The surface this antibody Fv covers is mostly beta strand, with some adjoining loop, and mixes charged side chains with nonpolar ones. It belongs to a DUF7718 domain-containing protein from Chloroflexota. All structures and outcomes here come from a structural model: they are plausible predictions that no measurement has verified.

Target: MKERGRILRFVVQLEVYLEDIWTPVTRYDNAHRFVHRDDIRPDGTQIKTPPMAFASNEDAFNFALRDLRVNYSFYIERYRQWKRI

Starting design: VH: EVQLQESGPSLVKPSQTLSLTCSVTGDSVSRGYWSWIRKFPGNKLEYMGYIRSFDRTNYHPSLKSRISITRDTSKNQHYLQLSSVTTEDTATYYCANNDLDYWGEGTLVTVSA VL: DIVLTQSPATLSVTPGDSVSLSCRASQSVETSLHWYQQKSHESPRLLIKYASTLESGIPSRFSGSGSGTDFTLSINSVETEDFGMYFCQQVYITPETFGGGTKLEIK

Modelled complex:
């Protein structure tokens, strides 16, 4: 969030507009050079990925943004399939 | 080397709020996850919740209405508050770091009239 | 919630024996399972991350295996310092849950 030429902490969250509310679907969050992805199910439970290590927080942030930009439709469709079950 | 130490009262009355402090040395509470875990009589462990980047929190669903985990980066501490306690909240409370590879010594909190 | 069932509840062994502790999950947790040791009057100590990754500083006599629902912690040639409680924890889906523990005790 803060800009001093270095990323210290970030959260990148994909949301979809469902039933008149922005609903979180997946989220990347860093923890000291490691990043975790949480896949959020309709009942509020979260599937957690193993941590991924990067050479820098900037690399981790760019990976998270790219993953969501490229794969957002997959994440959203998976959430919708979970919701129908 | 990361070290954690719990502090707070050892006896709390029913309906009161349990408040514990975790003091951290060797790392900054502004980074990563900071967790609270408790161990009930009979060796049952419960992961109560944790605080993450930007003070976002994840709580055990059974505790969500009563729990608050916060931090103070200027003191390098994180905190547990558990409201409306009952005797079933009697347990040893531990604070821990991101990957649960560093744990505090634990503090026994007894809830009794 | 994912239930982790550890067996046996108690293992009585002589130092030098090799042992295996079981953790079984009520549904797949892939490889997102950790193992902890807790000795009397101490806090838990992380041994194994993600089913099989040995934590830094843990003796090589400890190893972990398994995936999905069935996991094993193995101790090759138990030493006197290894007696105590052993817990598994799943970190696959919230809420993260622990098993009930296995007590490793001297015969």
């Amino acid at each position: 969030m803060k800009e001093r030429g270095r990323i210290l902490r970030f959260v990148v969250q994909l949301e979809v507009y469902l039933e008149d509310i922005w609903t979180p679907v997946t989220r990347y969050d860093n923890a000291h050079r490691f990043v975790h992805r949480d896949d959020i199910r309709p009942d509020g439970t979260q599937i957690k990925t193993p941590p991924m290590a990067f050479a820098s927080n900037e690399d981790a942030f760019n990976f998270a943004l790219r993953d969501l930009r490229v794969n957002y439709s997959f994440y959203i469709e998976r959430y919708r399939q979970w919701k129908r079950i | 080397e990361v070290q954690l130490q719990e502090s707070g009262p050892s006896l709390v009355k029913p309906s009161q709020t349990l408040s514990l402090t975790c003091s951290v040395t060797g790392d900054s509470v502004s980074r990563g996850y900071w967790s609270w875990i408790r161990k009930f009589p009979g060796n049952k462990l419960e992961y109560m919740g944790y605080i993450r980047s930007f003070d976002r929190t994840n709580y055990h669903p059974s505790l969500k209405s009563r729990i608050s985990i916060t931090r103070d980066t200027s003191k390098n501490q994180h905190y547990l508050q558990l409201s409306s306690v009952t005797t079933e909240d009697t347990a040893t409370y531990y604070c821990a770091n991101n990957d649960l590879d560093y744990w505090g010594e634990g503090t026994l909190v007894t809830v009794s009239a | 919630d994912i239930v982790l069932t550890q067996s046996p509840a108690t293992l009585s062994v002589t130092p030098g024996d090799s042992v295996s502790l079981s953790c079984r999950a009520s549904q797949s947790v892939e490889t997102s399972l950790h193992w902890y040791q807790q000795k009397s009057h101490e806090s838990p100590r992380l041994l194994i991350k993600y089913a099989s990754t040995l934590e830094s500083g843990i003796p090589s006599r400890f190893s972990g295996s398994g995936s999905g629902t069935d996991f094993t912690l193995s101790i090759n040639s138990v030493e006197t310092e290894d007696f105590g409680m052993y817990f598994c924890q799943q970190v696959y889906i919230t809420p993260e849950t622990f098993g009930g523990g296995t007590k490793l005790e001297i015969k």

Numbering runs sequentially along each chain. Binder residues carry VH or VL, and residues without a prefix are the target's. Each variant is built on the best design so far, the incumbent, and compared with it.

## VH position 53

Could VH S53N cost the binder some of its grip on the target? No, the predicted grip tightens. In CDR-H2, serine hydrogen-bonds to target D29 and the backbone of N30. Asparagine keeps those bonds, adds others to N30 and the F10 backbone, and packs against R9 and D29. Its longer amide, both donor and acceptor, probably reaches more of these strands. This variant becomes the incumbent.

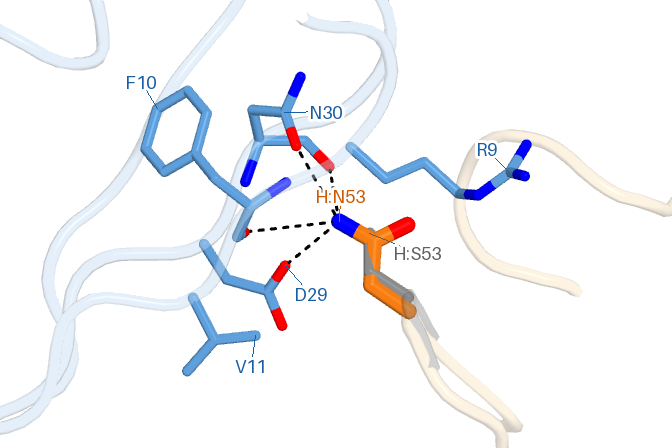
VH S53N, with the old side chain gray, the new one orange, and target R9, F10, V11, D29 and N30 blue. Only one of the repeated predictions is pictured each time, with dashes for its possible hydrogen bonds; the description keeps to bonds found in a majority of the models.

## VL position 94

How would VL T94V change the interaction with the target? It is predicted to weaken it greatly, leaving no reliable pose. This CDR-L3 threonine pairs backbone to backbone with target Q46 and makes a further hydrogen bond to that backbone. Valine has nearly the same shape but no hydroxyl, which suggests the hydroxyl helps anchor the loop. Threonine stays.

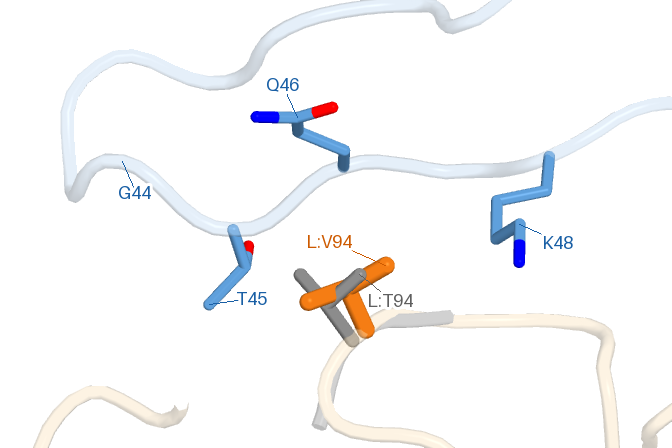
VL T94V laid onto the earlier pose, beside target T45, Q46 and K48.

## VH 56 and VL 50

Gain, loss or no change from VH R56N with VL Y50D? A predicted loss. The CDR-H2 arginine rests against target V11, and the CDR-L2 tyrosine against P50 and P51. Neither shorter replacement holds a steady contact. Lost packing is a likely cause, though the blame cannot be divided, and both edits are dropped.

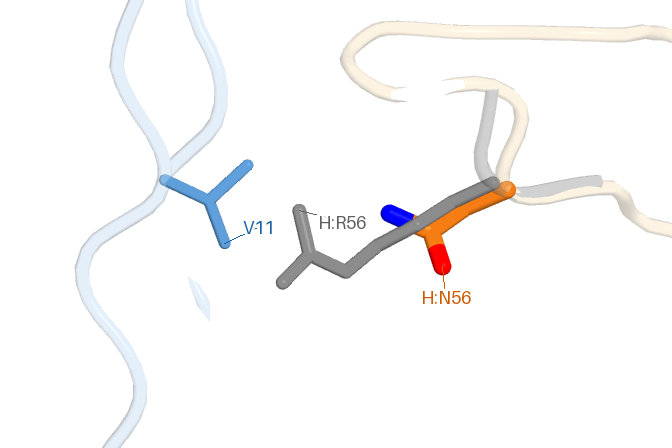
VH R56N beside target V11.

## VL 50 and 96

Is the binder worse than the incumbent after VL Y50F and VL E96Q? Yes, it is predicted to bind far worse, with no dependable pose. One edit takes the hydroxyl from the ring lying on target P50 and P51. The other neutralizes the CDR-L3 glutamate that forms a salt bridge with K48. Either or both could be responsible, and neither is kept.

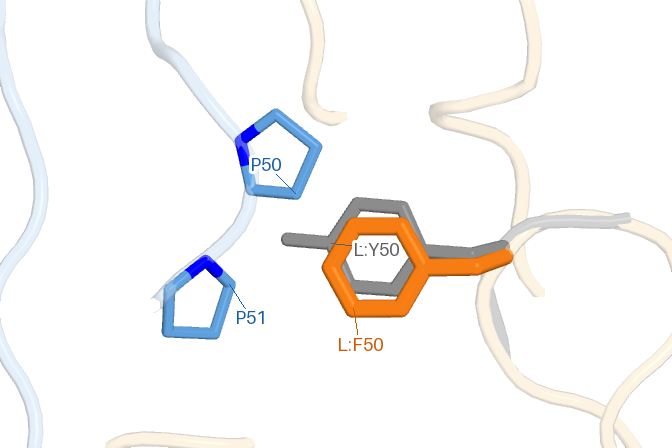
VL Y50F laid onto the earlier pose, beside target P50 and P51.

## VH 30 and 31

Could VH S30D and VH R31M loosen the binder's hold? No, the modelled hold is firmer. In CDR-H1, aspartate keeps serine's backbone hydrogen bond to target R9 and adds packing and a salt bridge there. Methionine retains arginine's contact with H32 and also reaches L8. Charge pairing and nonpolar packing could each help, and both edits enter the incumbent.

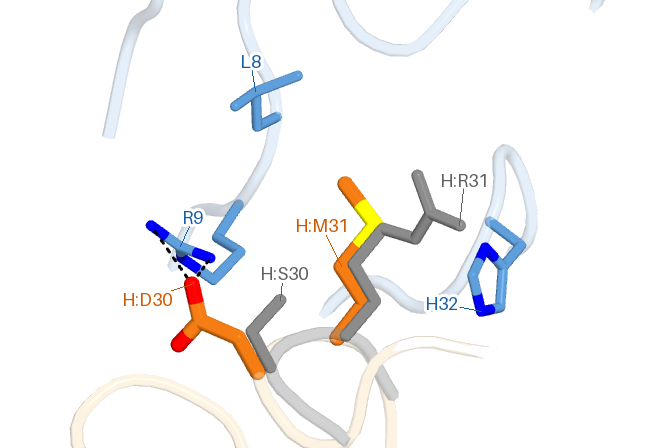
VH S30D and VH R31M with target L8, R9 and H32.

## VH 56 and VL 92

What would VH R56S with VL Y92D do to the interaction? The model expects it to weaken sharply and finds no convincing pose. The arginine packs against target V11 and hydrogen-bonds to Q13, while the CDR-L3 tyrosine covers I47 and pairs with the K48 backbone. Serine is probably too short, and aspartate ill suited to isoleucine, but their effects are not separated. The incumbent stands.

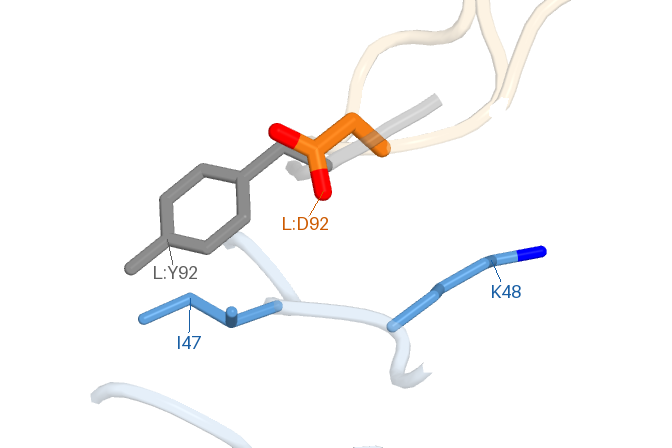
VL Y92D beside target I47 and K48.

## VL position 50

Gain, loss or no change from VL Y50P? A loss, by prediction. Tyrosine lies against target P50 and P51, whereas proline makes no lasting contact. Aromatic faces pack well on proline rings, so losing that fit is a plausible cause, though proline may also distort CDR-L2. Tyrosine remains.

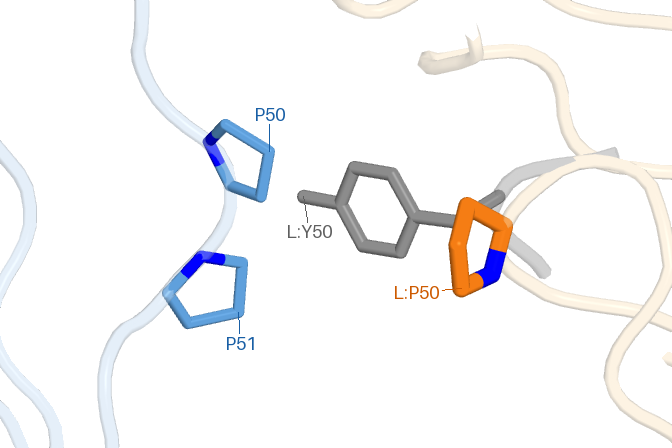
VL Y50P beside target P50 and P51.

## VH position 33

Does VH Y33E leave a worse binder than the incumbent? No, it is predicted to bind better. The CDR-H1 tyrosine packs against and hydrogen-bonds to target D29 and H36. Glutamate trades all that for a salt bridge with K48. Meanwhile VH M31 gains packing on R9 and A31, and VH N58 loses its hydrogen bond to Q46. The new charge pair and this resettling apparently outweigh the losses, and the edit is carried forward.

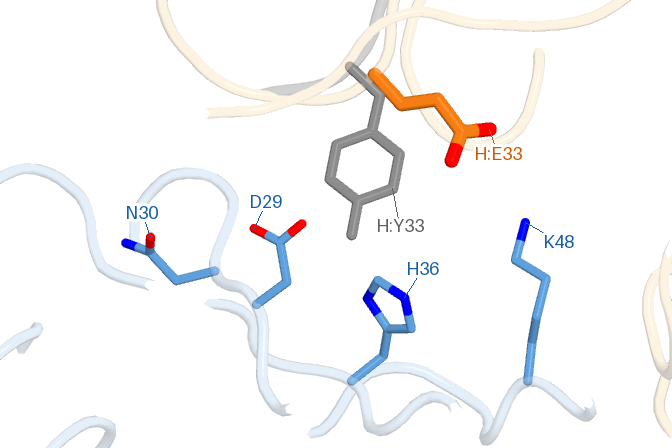
VH Y33E with target D29, N30, H36 and K48.

## VH position 27

Could VH D27G cost the binder some grip? No, the computed grip stays about as before. The CDR-H1 aspartate hydrogen-bonds to target H32, and glycine has no steady contact. That bond seems to be worth little, perhaps because water can replace it. The incumbent is unchanged.

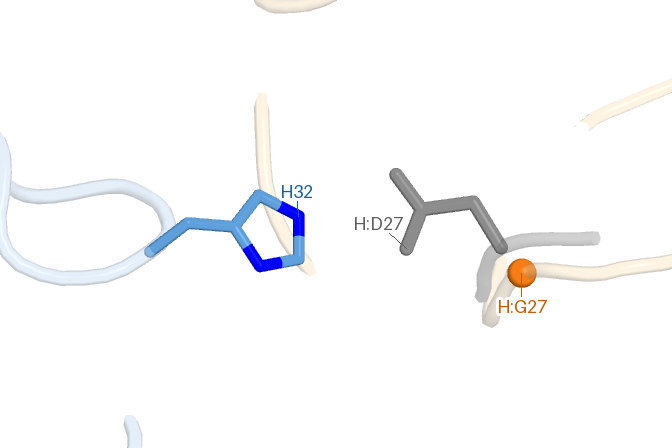
VH D27G beside target H32.

## VH position 99

How would VH D99E change the interaction? It likely wouldn't, according to the model. In CDR-H3, aspartate only grazes target P51, and glutamate only grazes A31. The charge is conserved and the extra length finds no firm partner, which may explain the tie. Aspartate stays.

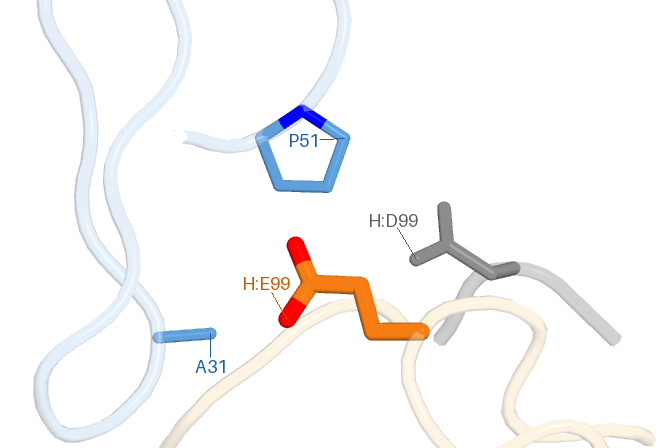
VH D99E near target A31 and P51.

## VH position 55

Gain, loss or no change from VH D55G? No change is predicted. Neither residue holds a contact with the target, but the CDR-H2 neighbours shift. VH R52 gains a salt bridge to D38, yet loses packing on D29 and nears the like-charged K48. Such exchanges may cancel out, and the edit is set aside.

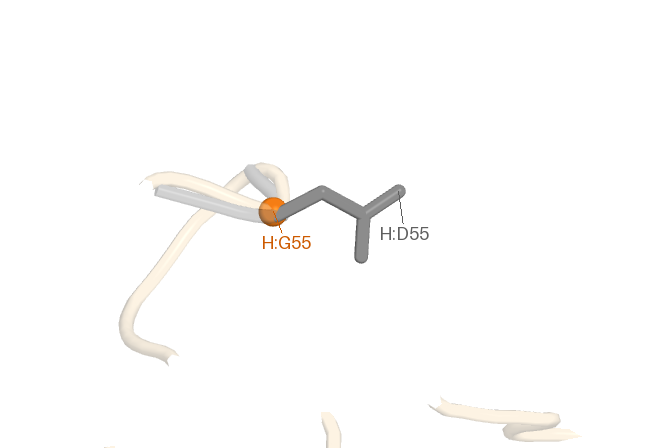
VH D55G, with no target residue close enough to draw.

## VH position 28

Is the binder any worse after VH S28D? No, its predicted binding is about the same. Neither serine nor aspartate engages the target from this CDR-H1 position, so the added charge presumably has nothing to pair with. The incumbent keeps serine.

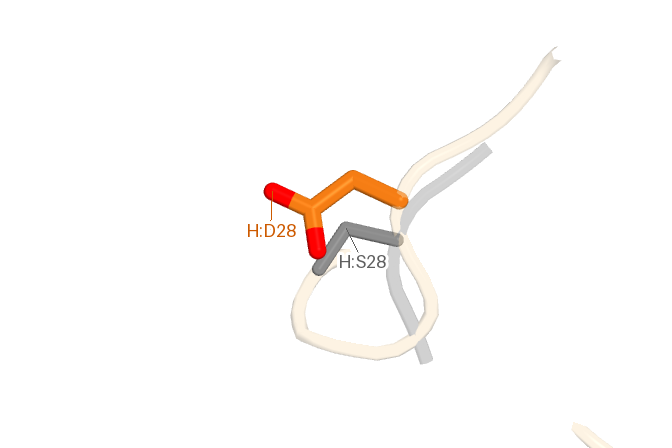
VH S28D, with no target residue near enough to show.

## VH 55 and VL 96

Could VH D55G with VL E96F cost the binder some of its grip? No, the grip is predicted to tighten. VH 55 still makes no steady contact, while phenylalanine replaces the salt bridge to target K48 with packing. Since VH D55G alone changed little, VL E96F probably supplies the gain. Lysine has a long hydrocarbon stem that a ring can cover, and VH E33 is already there to meet its charge. Both edits join the incumbent.

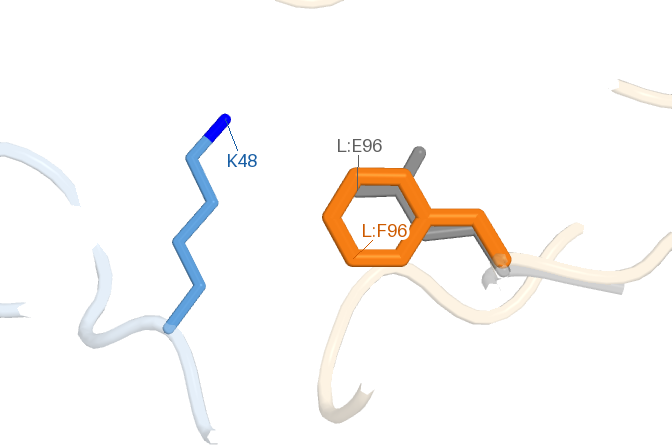
VL E96F beside target K48.

## VL 32 and 96

How would VL S32D and VL F96I alter the interaction? They are expected to weaken it severely, and no trustworthy pose emerges. The CDR-L1 serine only brushes target K48 and P50, while the phenylalanine packs against K48. Isoleucine may be a poor substitute for the flat ring, or aspartate may be unwelcome near the other acids. Both edits are discarded.

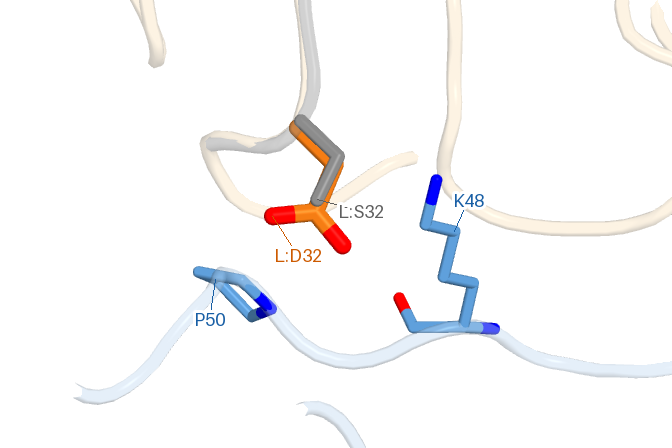
VL S32D laid onto the earlier pose, near target K48 and P50.

## VH 52 and 53

Gain, loss or no change from VH R52K with VH N53L? A large predicted loss. Arginine packs on target D29 and H36, forms a salt bridge with D29 and hydrogen-bonds to the N30 backbone. Lysine pairs with D29 and D38 but loses the packing and hydrogen bond. Leucine gives up asparagine's bonds to D29 and N30, touching only R9, and VH D30 loses its salt bridge to R9. Charge alone seems insufficient in this polar patch, though either edit could be to blame. The incumbent holds.

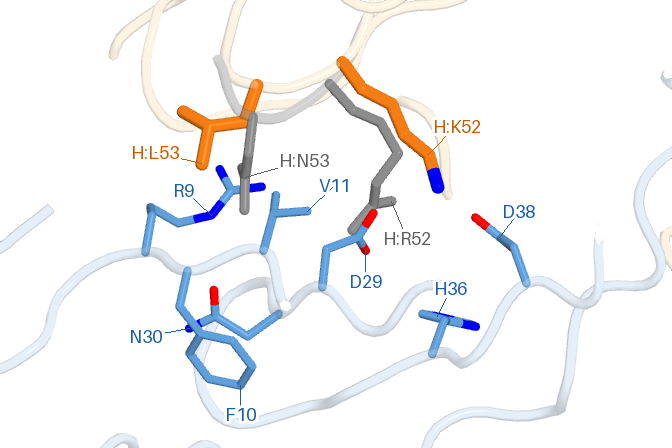
VH R52K and VH N53L with target R9, D29, N30, H36 and D38.

## VH 53 and VL 92

Is the binder worse than the incumbent after VH N53G and VL Y92F? No, it is modelled to bind about equally well. Phenylalanine preserves tyrosine's packing on target I47 and backbone bond with K48. Glycine loses asparagine's contacts with R9, D29 and N30, so the contacts do not explain the tie. Those bonds may be dispensable by now, or the two edits may offset each other. Neither is adopted.

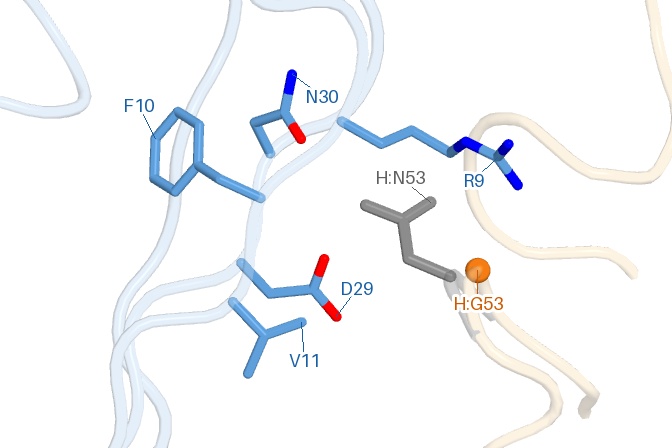
VH N53G with target R9, F10, D29 and N30.

## VH 99 and VL 50

Could VH D99F and VL Y50E loosen the grip? Yes, the predicted grip loosens greatly. In this incumbent VH D99 forms a salt bridge with target K48, which phenylalanine exchanges for packing on F34, H36 and P51. Glutamate still touches P50 and P51, but without an aromatic face. VH R52 also loses its packing on H36, and VH R56 its salt bridge to D38. The new packing apparently cannot repay these combined losses, and both edits are dropped.

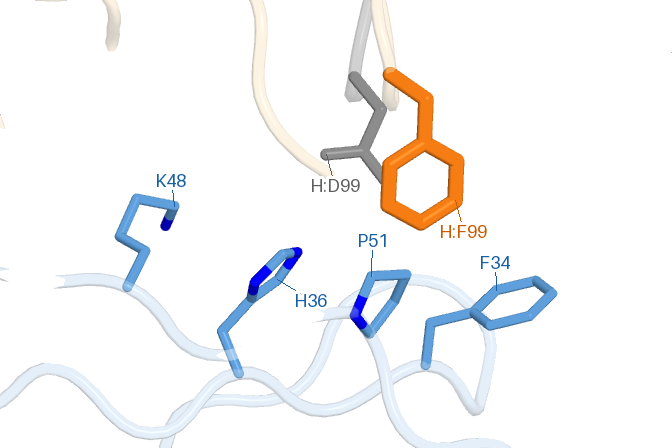
VH D99F with target F34, H36, K48 and P51.

## VH position 30

How would VH D30S change the interaction? It is predicted to make little difference. Aspartate's packing and salt bridge with target R9 give way to a backbone hydrogen bond with the same residue. This hints that VH R31M mattered more in their joint gain, although the design has changed since. The incumbent keeps aspartate.

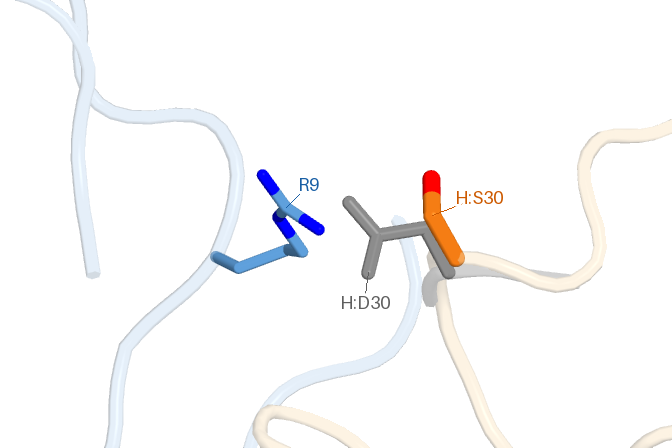
VH D30S beside target R9.

## What this target wants

The best design overall carries VH S30D, R31M, Y33E, S53N and D55G, together with VL E96F. It is predicted to bind far better than the start, with a confidently modelled interface.

Final design: VH: EVQLQESGPSLVKPSQTLSLTCSVTGDSVDMGEWSWIRKFPGNKLEYMGYIRNFGRTNYHPSLKSRISITRDTSKNQHYLQLSSVTTEDTATYYCANNDLDYWGEGTLVTVSA VL: DIVLTQSPATLSVTPGDSVSLSCRASQSVETSLHWYQQKSHESPRLLIKYASTLESGIPSRFSGSGSGTDFTLSINSVETEDFGMYFCQQVYITPFTFGGGTKLEIK

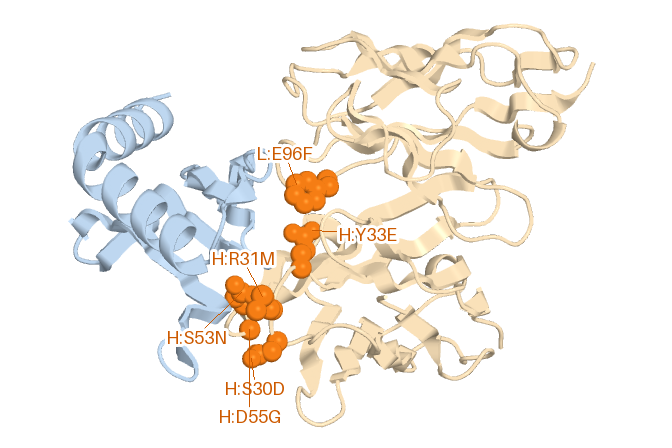
The whole final complex, with the target pale blue, the binder pale orange and side chains that differ from the start as orange spheres.

The predictions favor meeting target K48 with both charge and packing: acids at VH 33 and VH 99, and phenylalanine at VL 96. Along the same strand they favor threonine at VL 94 against the Q46 backbone, and an aromatic ring at VL 92 over I47. Tyrosine at VL 50 suits P50 and P51, and every variant replacing it fares worse.

Around target D29 and D38, the predictions favor arginines at VH 52 and VH 56, though these are edited only in pairs with other positions. Asparagine at VH 53 improves on serine but may not be essential. Methionine at VH 31 provides flexible nonpolar packing on L8, R9, A31 and H32. VH F54 and VL I93 also pack against the target, but are untested. VH 27, 28, 30 and 55 appear tolerant of the edits tried.

The clearest things to avoid are removing the hydroxyl at VL 94 and the tyrosine ring at VL 50. Paired edits also caution against shortening the CDR-H2 arginines, putting leucine at VH 53 or aspartate at VL 92, and replacing the ring at VL 96 with isoleucine.